# Fitting a nanobody to a carboxymuconolactone decarboxylase-like protein

The surface covered by our nanobody was built mostly from helices, along with a short connecting turn and a loop near the end of the chain. It offered hydrophobic side chains, scattered charges and exposed backbone. It belonged to our target, a bacterial carboxymuconolactone decarboxylase-like domain-containing protein.

Target sequence: MYYPKIYQKFIKRYPDLFESFKALGHQCRNAGPIPEKYQNLIKLGIAIGGDSRGAVMSGTRKALQSGASPEEIFHTVLLSLTTTGFPNMMGAMALVDEVIRSTSIDGREKDR

Starting nanobody: EVQLLESGGGEVQPGGSLRLSCAASGFTFSKYLMSWYRQAPGKQREWVSLINLLGGAFYAESVKGRFTISRDNAKNTLYLQMSSLRAEDTAVYYCAKPKGDGFPIGKSDYSWGQGTLVTVKP

Predicted complex (target, then binder):
């Protein structure tokens, strides 16, 4: 669920490139003062704007893991309305709701 | 009619523990995620923790590692085990159920209990 098969093929084919990409992301996160929770809410907003199902779901899990409240997460989705339009915002709302209602982060459901 | 009744609050020394309970009735308890919120004197009500339909638990950063949320669907009861309590945990603690199957965006989208007071002595 987290990673489409084509994404997994990419990681397997180019592991050094993937690790470099992750390291760059880590450096971006550490370059400034924004606390992790708000970094994750910002990146969720970006994922909503990019209209990527996987990125929205992953971004929601990361926001929850870093202590964002449901209200903060739903408010992030609502803020996309005037930037991405109502259909895109509603699609993101549905994905976010699915993750909040049914995702286990502590390993009770181990999906690959 | 949705009813949420919190209990287990009280006065405790720093470093102490309390277990809060919320007895729920008037809805199918197992169908809803459930949350704890708290409100310190003079402050906005803030989210503490939630537990979803599959038992997944999430916490505000300020309580992570010290509080544990759980539920017993057979008893229609939500729990919050609080340990390593600090003065800043002093607040009225509320059990919250989202209204309907919608997407709760604000506090008006929840049904609330009357709250139970937790006081951690300085």
């Amino acid at each position: 669920m987290y990673y489409p098969k084509i994404y997994q093929k990419f990681i397997k084919r180019y592991p050094d490139l993937f690790e470099s990409f992750k390291a760059l992301g880590h450096q971006c996160r550490n370059a400034g003062p924004i606390p992790e929770k708000y970094q994750n809410l910002i990146k969720l907003g970006i994922a909503i704007g990019g209209d990527s199902r996987g990125a929205v779901m992953s971004g929601t899990r990361k926001a929850l893991q870093s202590g964002a409240s449901p209200e903060e997460i739903f408010h992030t989705v609502l803020l996309s309305l005037t930037t991405t339009g109502f259909p895109n915002m509603m699609g993101a709302m549905a994905l976010v709701d699915e993750v909040i209602r049914s995702t286990s982060i502590d390993g009770r459901e181990k999906d690959r | 009619e949705v009813q949420l009744l919190e209990s287990g609050g009280g006065e405790v020394q720093p470093g102490g523990s309390l277990r809060l309970s919320c007895a729920a009735s008037g809805f199918t308890f197992s169908k809803y995620l459930m949350s704890w919120y708290r409100q310190a004197p003079g402050k906005q009500r803030e989210w503490v923790s939630l537990i979803n339909l599959l038992g997944g638990a999430f916490y505000a950063e300020s309580v992570k590692g010290r509080f544990t949320i759980s539920r017993d669907n057979a008893k229609n009861t939500l729990y919050l085990q609080m340990s390593s309590l600090r003065a800043e945990d002093t607040a009225v603690y509320y059990c919250a159920k989202p209204k309907g199957d919608g997407f709760p965006i604000g506090k008006s989208d929840y049904s609330w209990g009357q709250g139970t007071l937790v006081t951690v002595k300085p």

None of these nanobodies was made or assayed; every structure and outcome was computed. Residues are numbered sequentially along each chain, without an antibody numbering scheme.

In the starting model, the binder's CDR2 placed N52 against the target's backbone and F58 against its hydrophobic side chains, while CDR3 gathered around target F74. The binder's Y37 and Y110 both hydrogen-bonded to target E71. We will compare each variant with its parent, the best design up to that point.

## Round 1: L54→K

We begin in CDR2, where the binder's L54 rested against target S102. Mutating it to lysine gave a predicted gain, and this variant became the parent.

K54 still lay against S102, and binder L33 picked up a contact with target I100. Lysine may have suited this polar spot because its long stem could preserve the packing while its charged tip faced water.

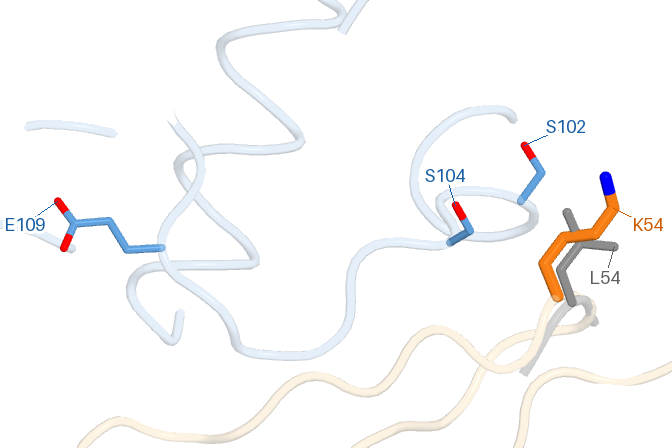
L54→K is shown with the old side chain in gray, the new one in orange, and target S102, S104 and E109 in blue. The close-ups each come from a single predicted structure, whose polar contacts are dashed; only those that persist from model to model count as bonds in the text.

## Round 2: N52→M

The binder's N52, changed here to methionine, had hydrogen-bonded to the backbone of target I100 and T103 and leaned on R101. The modelled interaction got much weaker.

The nanobody could no longer be placed reliably on the target. A likely reason was that methionine could not replace the hydrogen bonds of the asparagine amide.

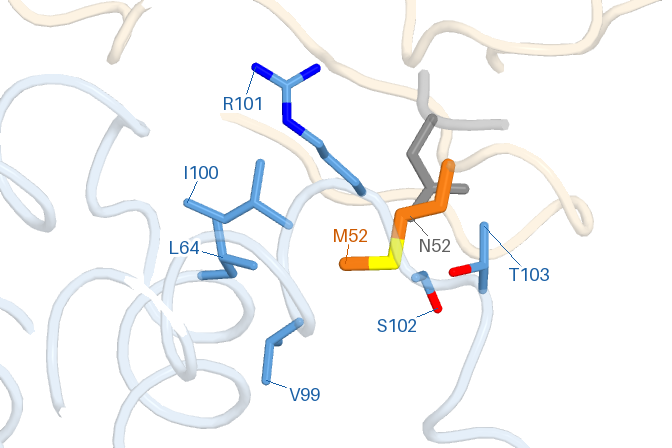
N52→M is shown with target L64 and the stretch from V99 to T103.

## Round 3: G55→L

This mutation put leucine in place of binder G55, a CDR2 residue with no lasting contact to the target. Predicted binding hardly moved, so the parent stayed.

The leucine found no steady partner either, which suggested that the position lay outside the working interface.

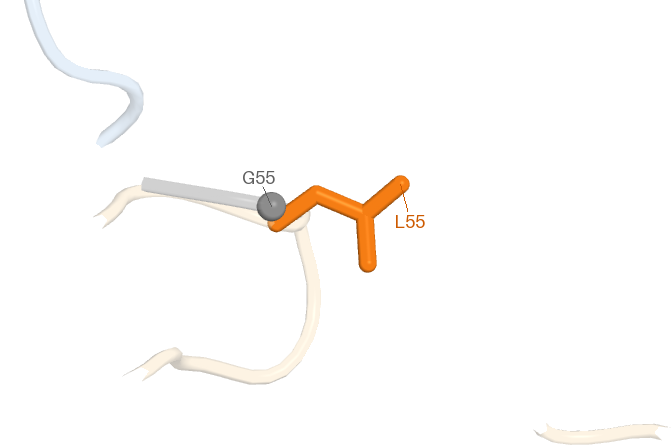
G55→L is shown with no target residue near enough to draw.

## Round 4: N52→D

Aspartate replaced the binder's N52, the partner of the target backbone at I100 and T103. The result was a large predicted loss.

No dependable bound arrangement emerged. Aspartate has nearly the shape of asparagine, but it is negatively charged and cannot donate a hydrogen bond. That would be a poor match for backbone carbonyls, so shape alone was probably not enough.

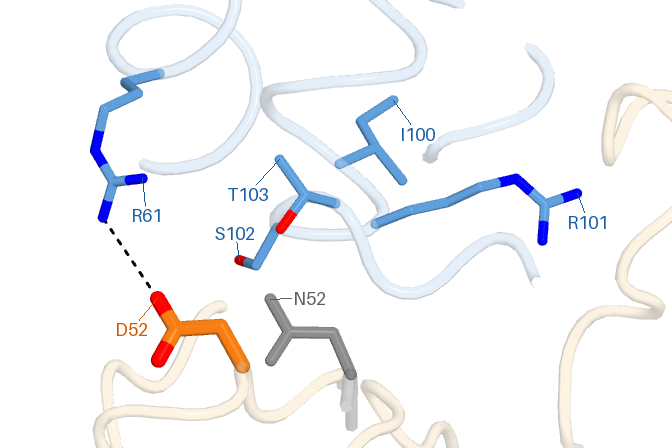
N52→D appears with target R61 and I100 through T103.

## Round 5: N52→Q, P104→H and I105→K

Here the binder's backbone-binding N52 became glutamine, while its P104 and I105, both lying against target F74, became histidine and lysine. Together they were computed to be about neutral, and none was kept.

The nanobody shifted on the target. Q52 hydrogen-bonded to the backbone of target V99 and touched S102, H104 met target R101, and K105 stayed on F74. Binder L33 also reached R101, but binder L53 lost its backbone hydrogen bond to that residue, and binder W47 and K54 left target G67 and S102, respectively. Keeping an amide at position 52 may have permitted this alternative fit, though the three effects could not be separated.

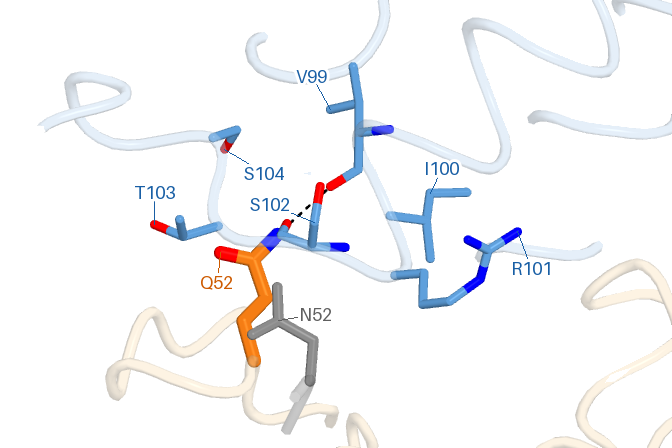
N52→Q is shown beside target V99 through S104.

## Round 6: N52→D, F103→I and P104→E

Aspartate again replaced the binder's backbone-binding N52. In CDR3, isoleucine replaced F103, which had covered target F74, M90 and M93, and glutamate replaced P104, another neighbor of F74. This variant was expected to be a far weaker binder.

Its placement was too uncertain to read contacts from. N52→D had done similar damage alone, so we cannot judge the CDR3 mutations from this result.

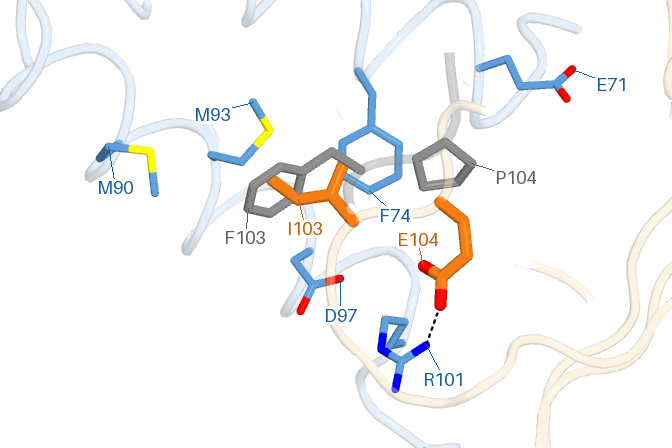
F103→I and P104→E are shown among target E71, F74, M90, M93, D97 and R101.

## Round 7: F58→L

The ring of binder F58 sat against target L64, Q65 and T103. Exchanging it for leucine was computed to be strongly unfavorable.

The model gave no trustworthy complex. Leucine is also hydrophobic, so the site seemed to need something more, perhaps the reach and flat face of an aromatic ring.

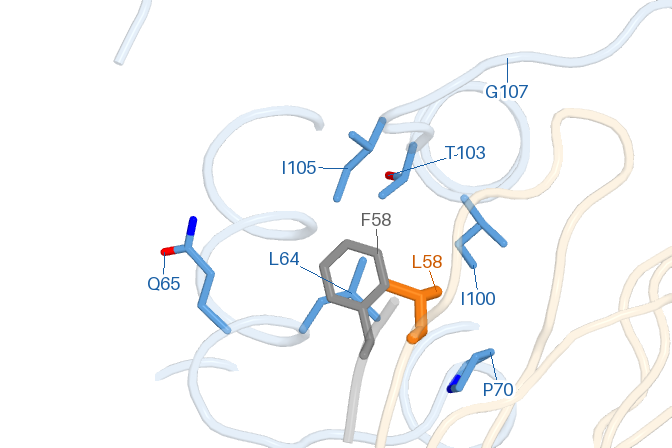
F58→L is shown with target residues including L64, Q65, T103 and I105.

## Round 8: F58→N, Y59→F and Y110→H

Three binder aromatics changed together. F58 had lain on target L64, Q65 and T103, Y59 had grazed L64 and G67, and Y110 had packed against E71 and hydrogen-bonded to it. The combination was expected to hurt badly.

N58 touched target L64 and hydrogen-bonded to its backbone, but no longer covered Q65 or T103. F59 only brushed target G67, H110 scarcely reached E71, and binder N52 lost its bond to target I100. Losing both the ring at 58 and the hold on E71 plausibly mattered, in unknown proportions.

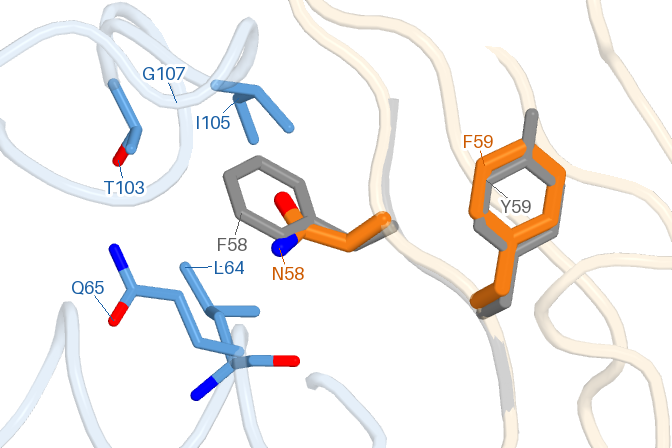
F58→N and Y59→F appear with target L64, Q65, T103, I105 and G107.

## Round 9: Y110→F

This mutation removed just the hydroxyl from binder Y110, a hydrogen-bond partner of target E71. The modelled interaction got weaker.

The ring still rested on E71, but the hydrogen bond was gone. With so small a chemical change, we can reasonably infer that the bond to the carboxylate contributed.

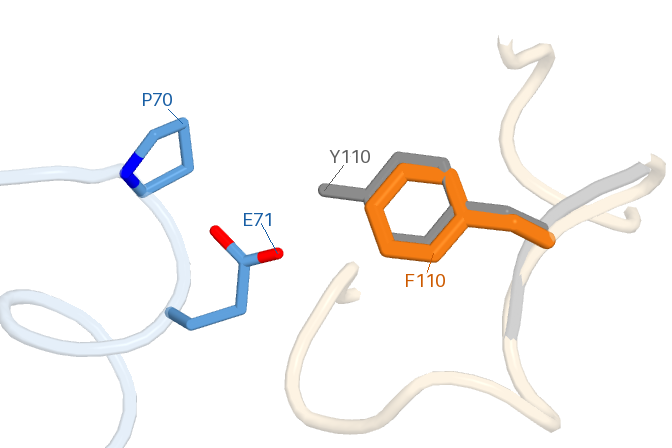
Y110→F is shown next to target P70 and E71.

## Round 10: G55→I

Binder G55, which had no stable partner on the target, became isoleucine. There was essentially no predicted change, and glycine was retained.

Like leucine, isoleucine made no persistent contact. Elsewhere, binder L33 gained target R101, while the binder lost N52's bond to I100, F58's contact with T103 and Y110's packing against E71. These contacts did not explain the even outcome.

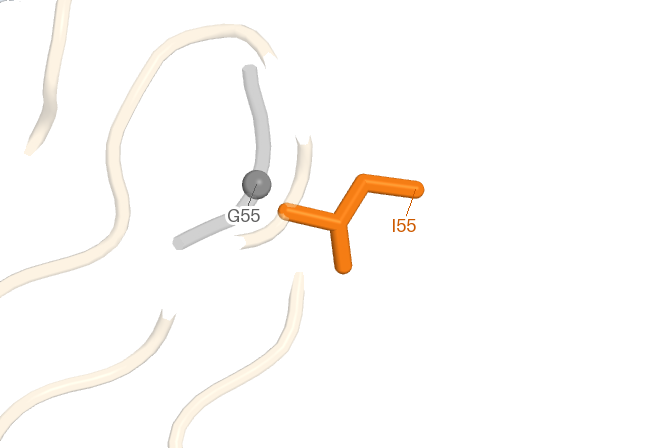
G55→I is shown without target residues, none being close enough to include.

## Round 11: F58→Y

Tyrosine added a hydroxyl to binder F58, the ring lying on target L64, Q65 and T103. The variant was expected to bind about as well as the parent, which stayed in place.

Y58 kept all three contacts. The ring apparently did the work, and the hydroxyl was simply tolerated.

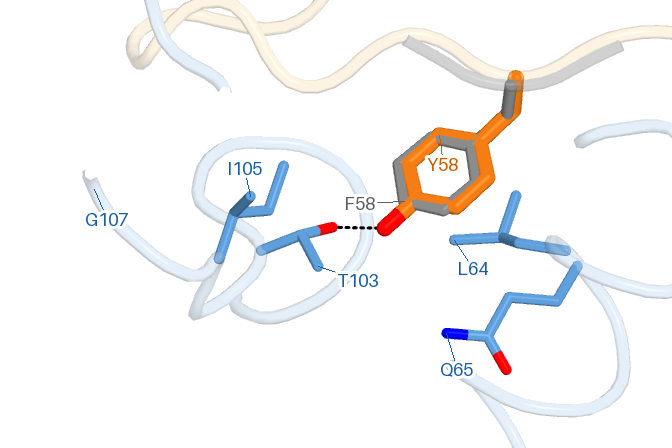
F58→Y is shown with target L64, Q65, T103, I105 and G107.

## Round 12: F58→V

Valine then took the place of binder F58 over the same patch of target L64, Q65 and T103. The predicted loss was large.

As with leucine, no convincing bound position was found. A short, branched side chain probably could not span the surface that phenylalanine and tyrosine both covered.

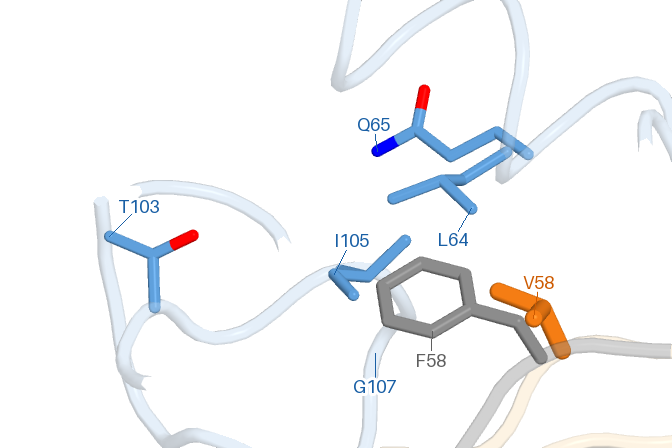
F58→V appears alongside target L64, Q65, T103, I105 and G107.

## Round 13: N52→R

Arginine was substituted for binder N52, which had held the target backbone at I100 and T103. The mutation was computed to be unfavorable, though less so than methionine or aspartate.

The nanobody moved, and R52 only skimmed target V99 and I100. The backbone of binder G102 gained a hydrogen bond to target R101, but binder L53 lost its own, and binder K54 and F58 parted from target S102 and T103, respectively. Arginine can donate hydrogen bonds, yet it was probably too long to make the ones an amide made here.

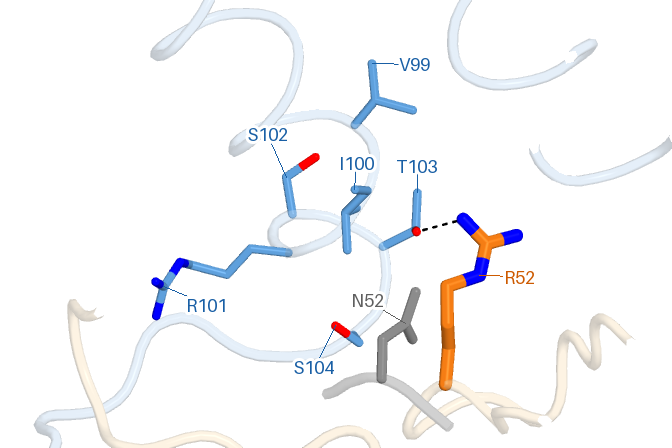
N52→R is shown with the target segment from V99 to S104.

## Round 14: L33→V

In CDR1, the binder's L33 touched target I100. Shortening it to valine was expected to help, and V33 joined K54 in the new parent.

V33 contacted both I100 and R101 of the target, and binder L53 now packed against R101 too. The smaller side chain may have let the two loops settle more closely around the end of that helix.

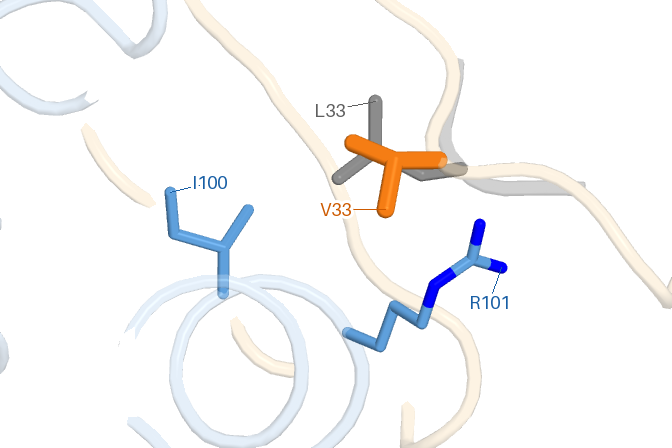
L33→V is shown beside target I100 and R101.

## Round 15: G56→A, P104→N and G106→K

Before these mutations, binder G56 had grazed target T103, S104 and I105, binder P104 had rested on F74, and binder G106 had brushed E71. With all three changed, the modelled interaction got stronger, and the set was carried forward.

A56 extended its faint contacts to target D106, N104 remained on F74, and K106 had no regular partner. Binder F103 traded target F74 and D97 for M89 and M90, binder Y37 gained packing against E71, and binder N52 lost a contact with S102. Replacing a proline and a glycine may have reshaped CDR3 and seated its phenylalanine among the methionines, but no single mutation could take the credit.

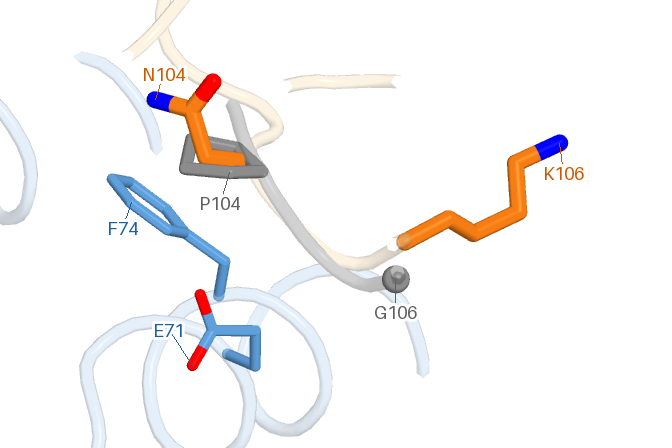
P104→N and G106→K are shown with target E71 and F74.

## Round 16: A56→G, F103→Y and N104→R

Binder A56, in light contact with target T103 through D106, returned to glycine. Binder F103, on target M89, M90 and M93, became tyrosine, and binder N104, on F74, became arginine. The computed effect was roughly neutral, so the parent was kept.

G56 grazed only target T103, and Y103 kept M90 and M93 but lost M89. R104 stayed on F74 and formed a salt bridge with target D97, while binder N52 regained S102. Gains and losses may have cancelled, or the salt bridge may have been worth little in competition with water.

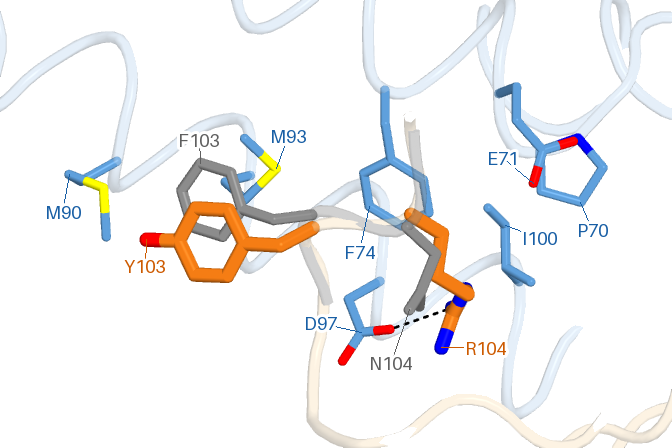
F103→Y and N104→R appear with target residues including F74, M90, M93 and D97.

## What this target wants from a binder

The best design of the series came from round 15 and carried L33→V, L54→K, G56→A, P104→N and G106→K. It was expected to be a far stronger binder than the start, and its interface was modelled with confidence.

Final nanobody: EVQLLESGGGEVQPGGSLRLSCAASGFTFSKYVMSWYRQAPGKQREWVSLINLKGAAFYAESVKGRFTISRDNAKNTLYLQMSSLRAEDTAVYYCAKPKGDGFNIKKSDYSWGQGTLVTVKP

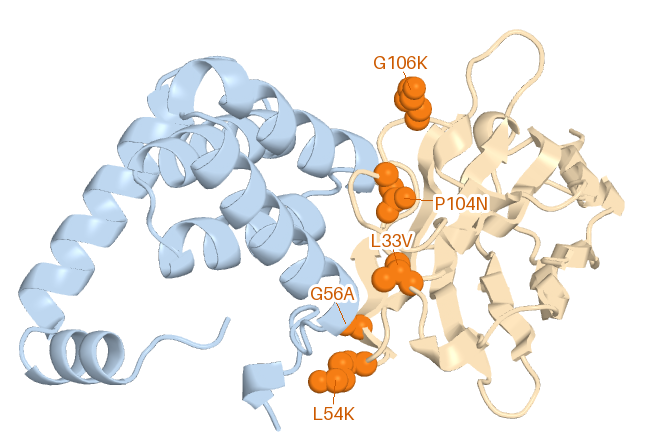
The whole final complex is shown with the target in pale blue, the binder in pale orange, and side chains that differ from the start as orange spheres.

The predictions favored three binder features most clearly: an amide at 52 for the target backbone around I100 and T103, an aromatic ring at 58 over target L64 and Q65, and a tyrosine at 110 to hydrogen-bond with target E71. They also preferred valine at binder position 33 and lysine at 54 to the original leucines.

In the best model, the binder's F103 lay on the target's methionine patch, and the binder's I105 covered target F74, H75 and L78, although neither position was varied alone. The framework, never mutated, contributed Y37 at target E71, W47 and L50 around target P70, and K64 at the backbone of target Q65.

The predictions argued against methionine, aspartate or arginine at binder position 52, smaller aliphatic side chains at 58, and removal of the hydroxyl at 110. Hydrophobic bulk at 55 was tolerated but brought no predicted gain.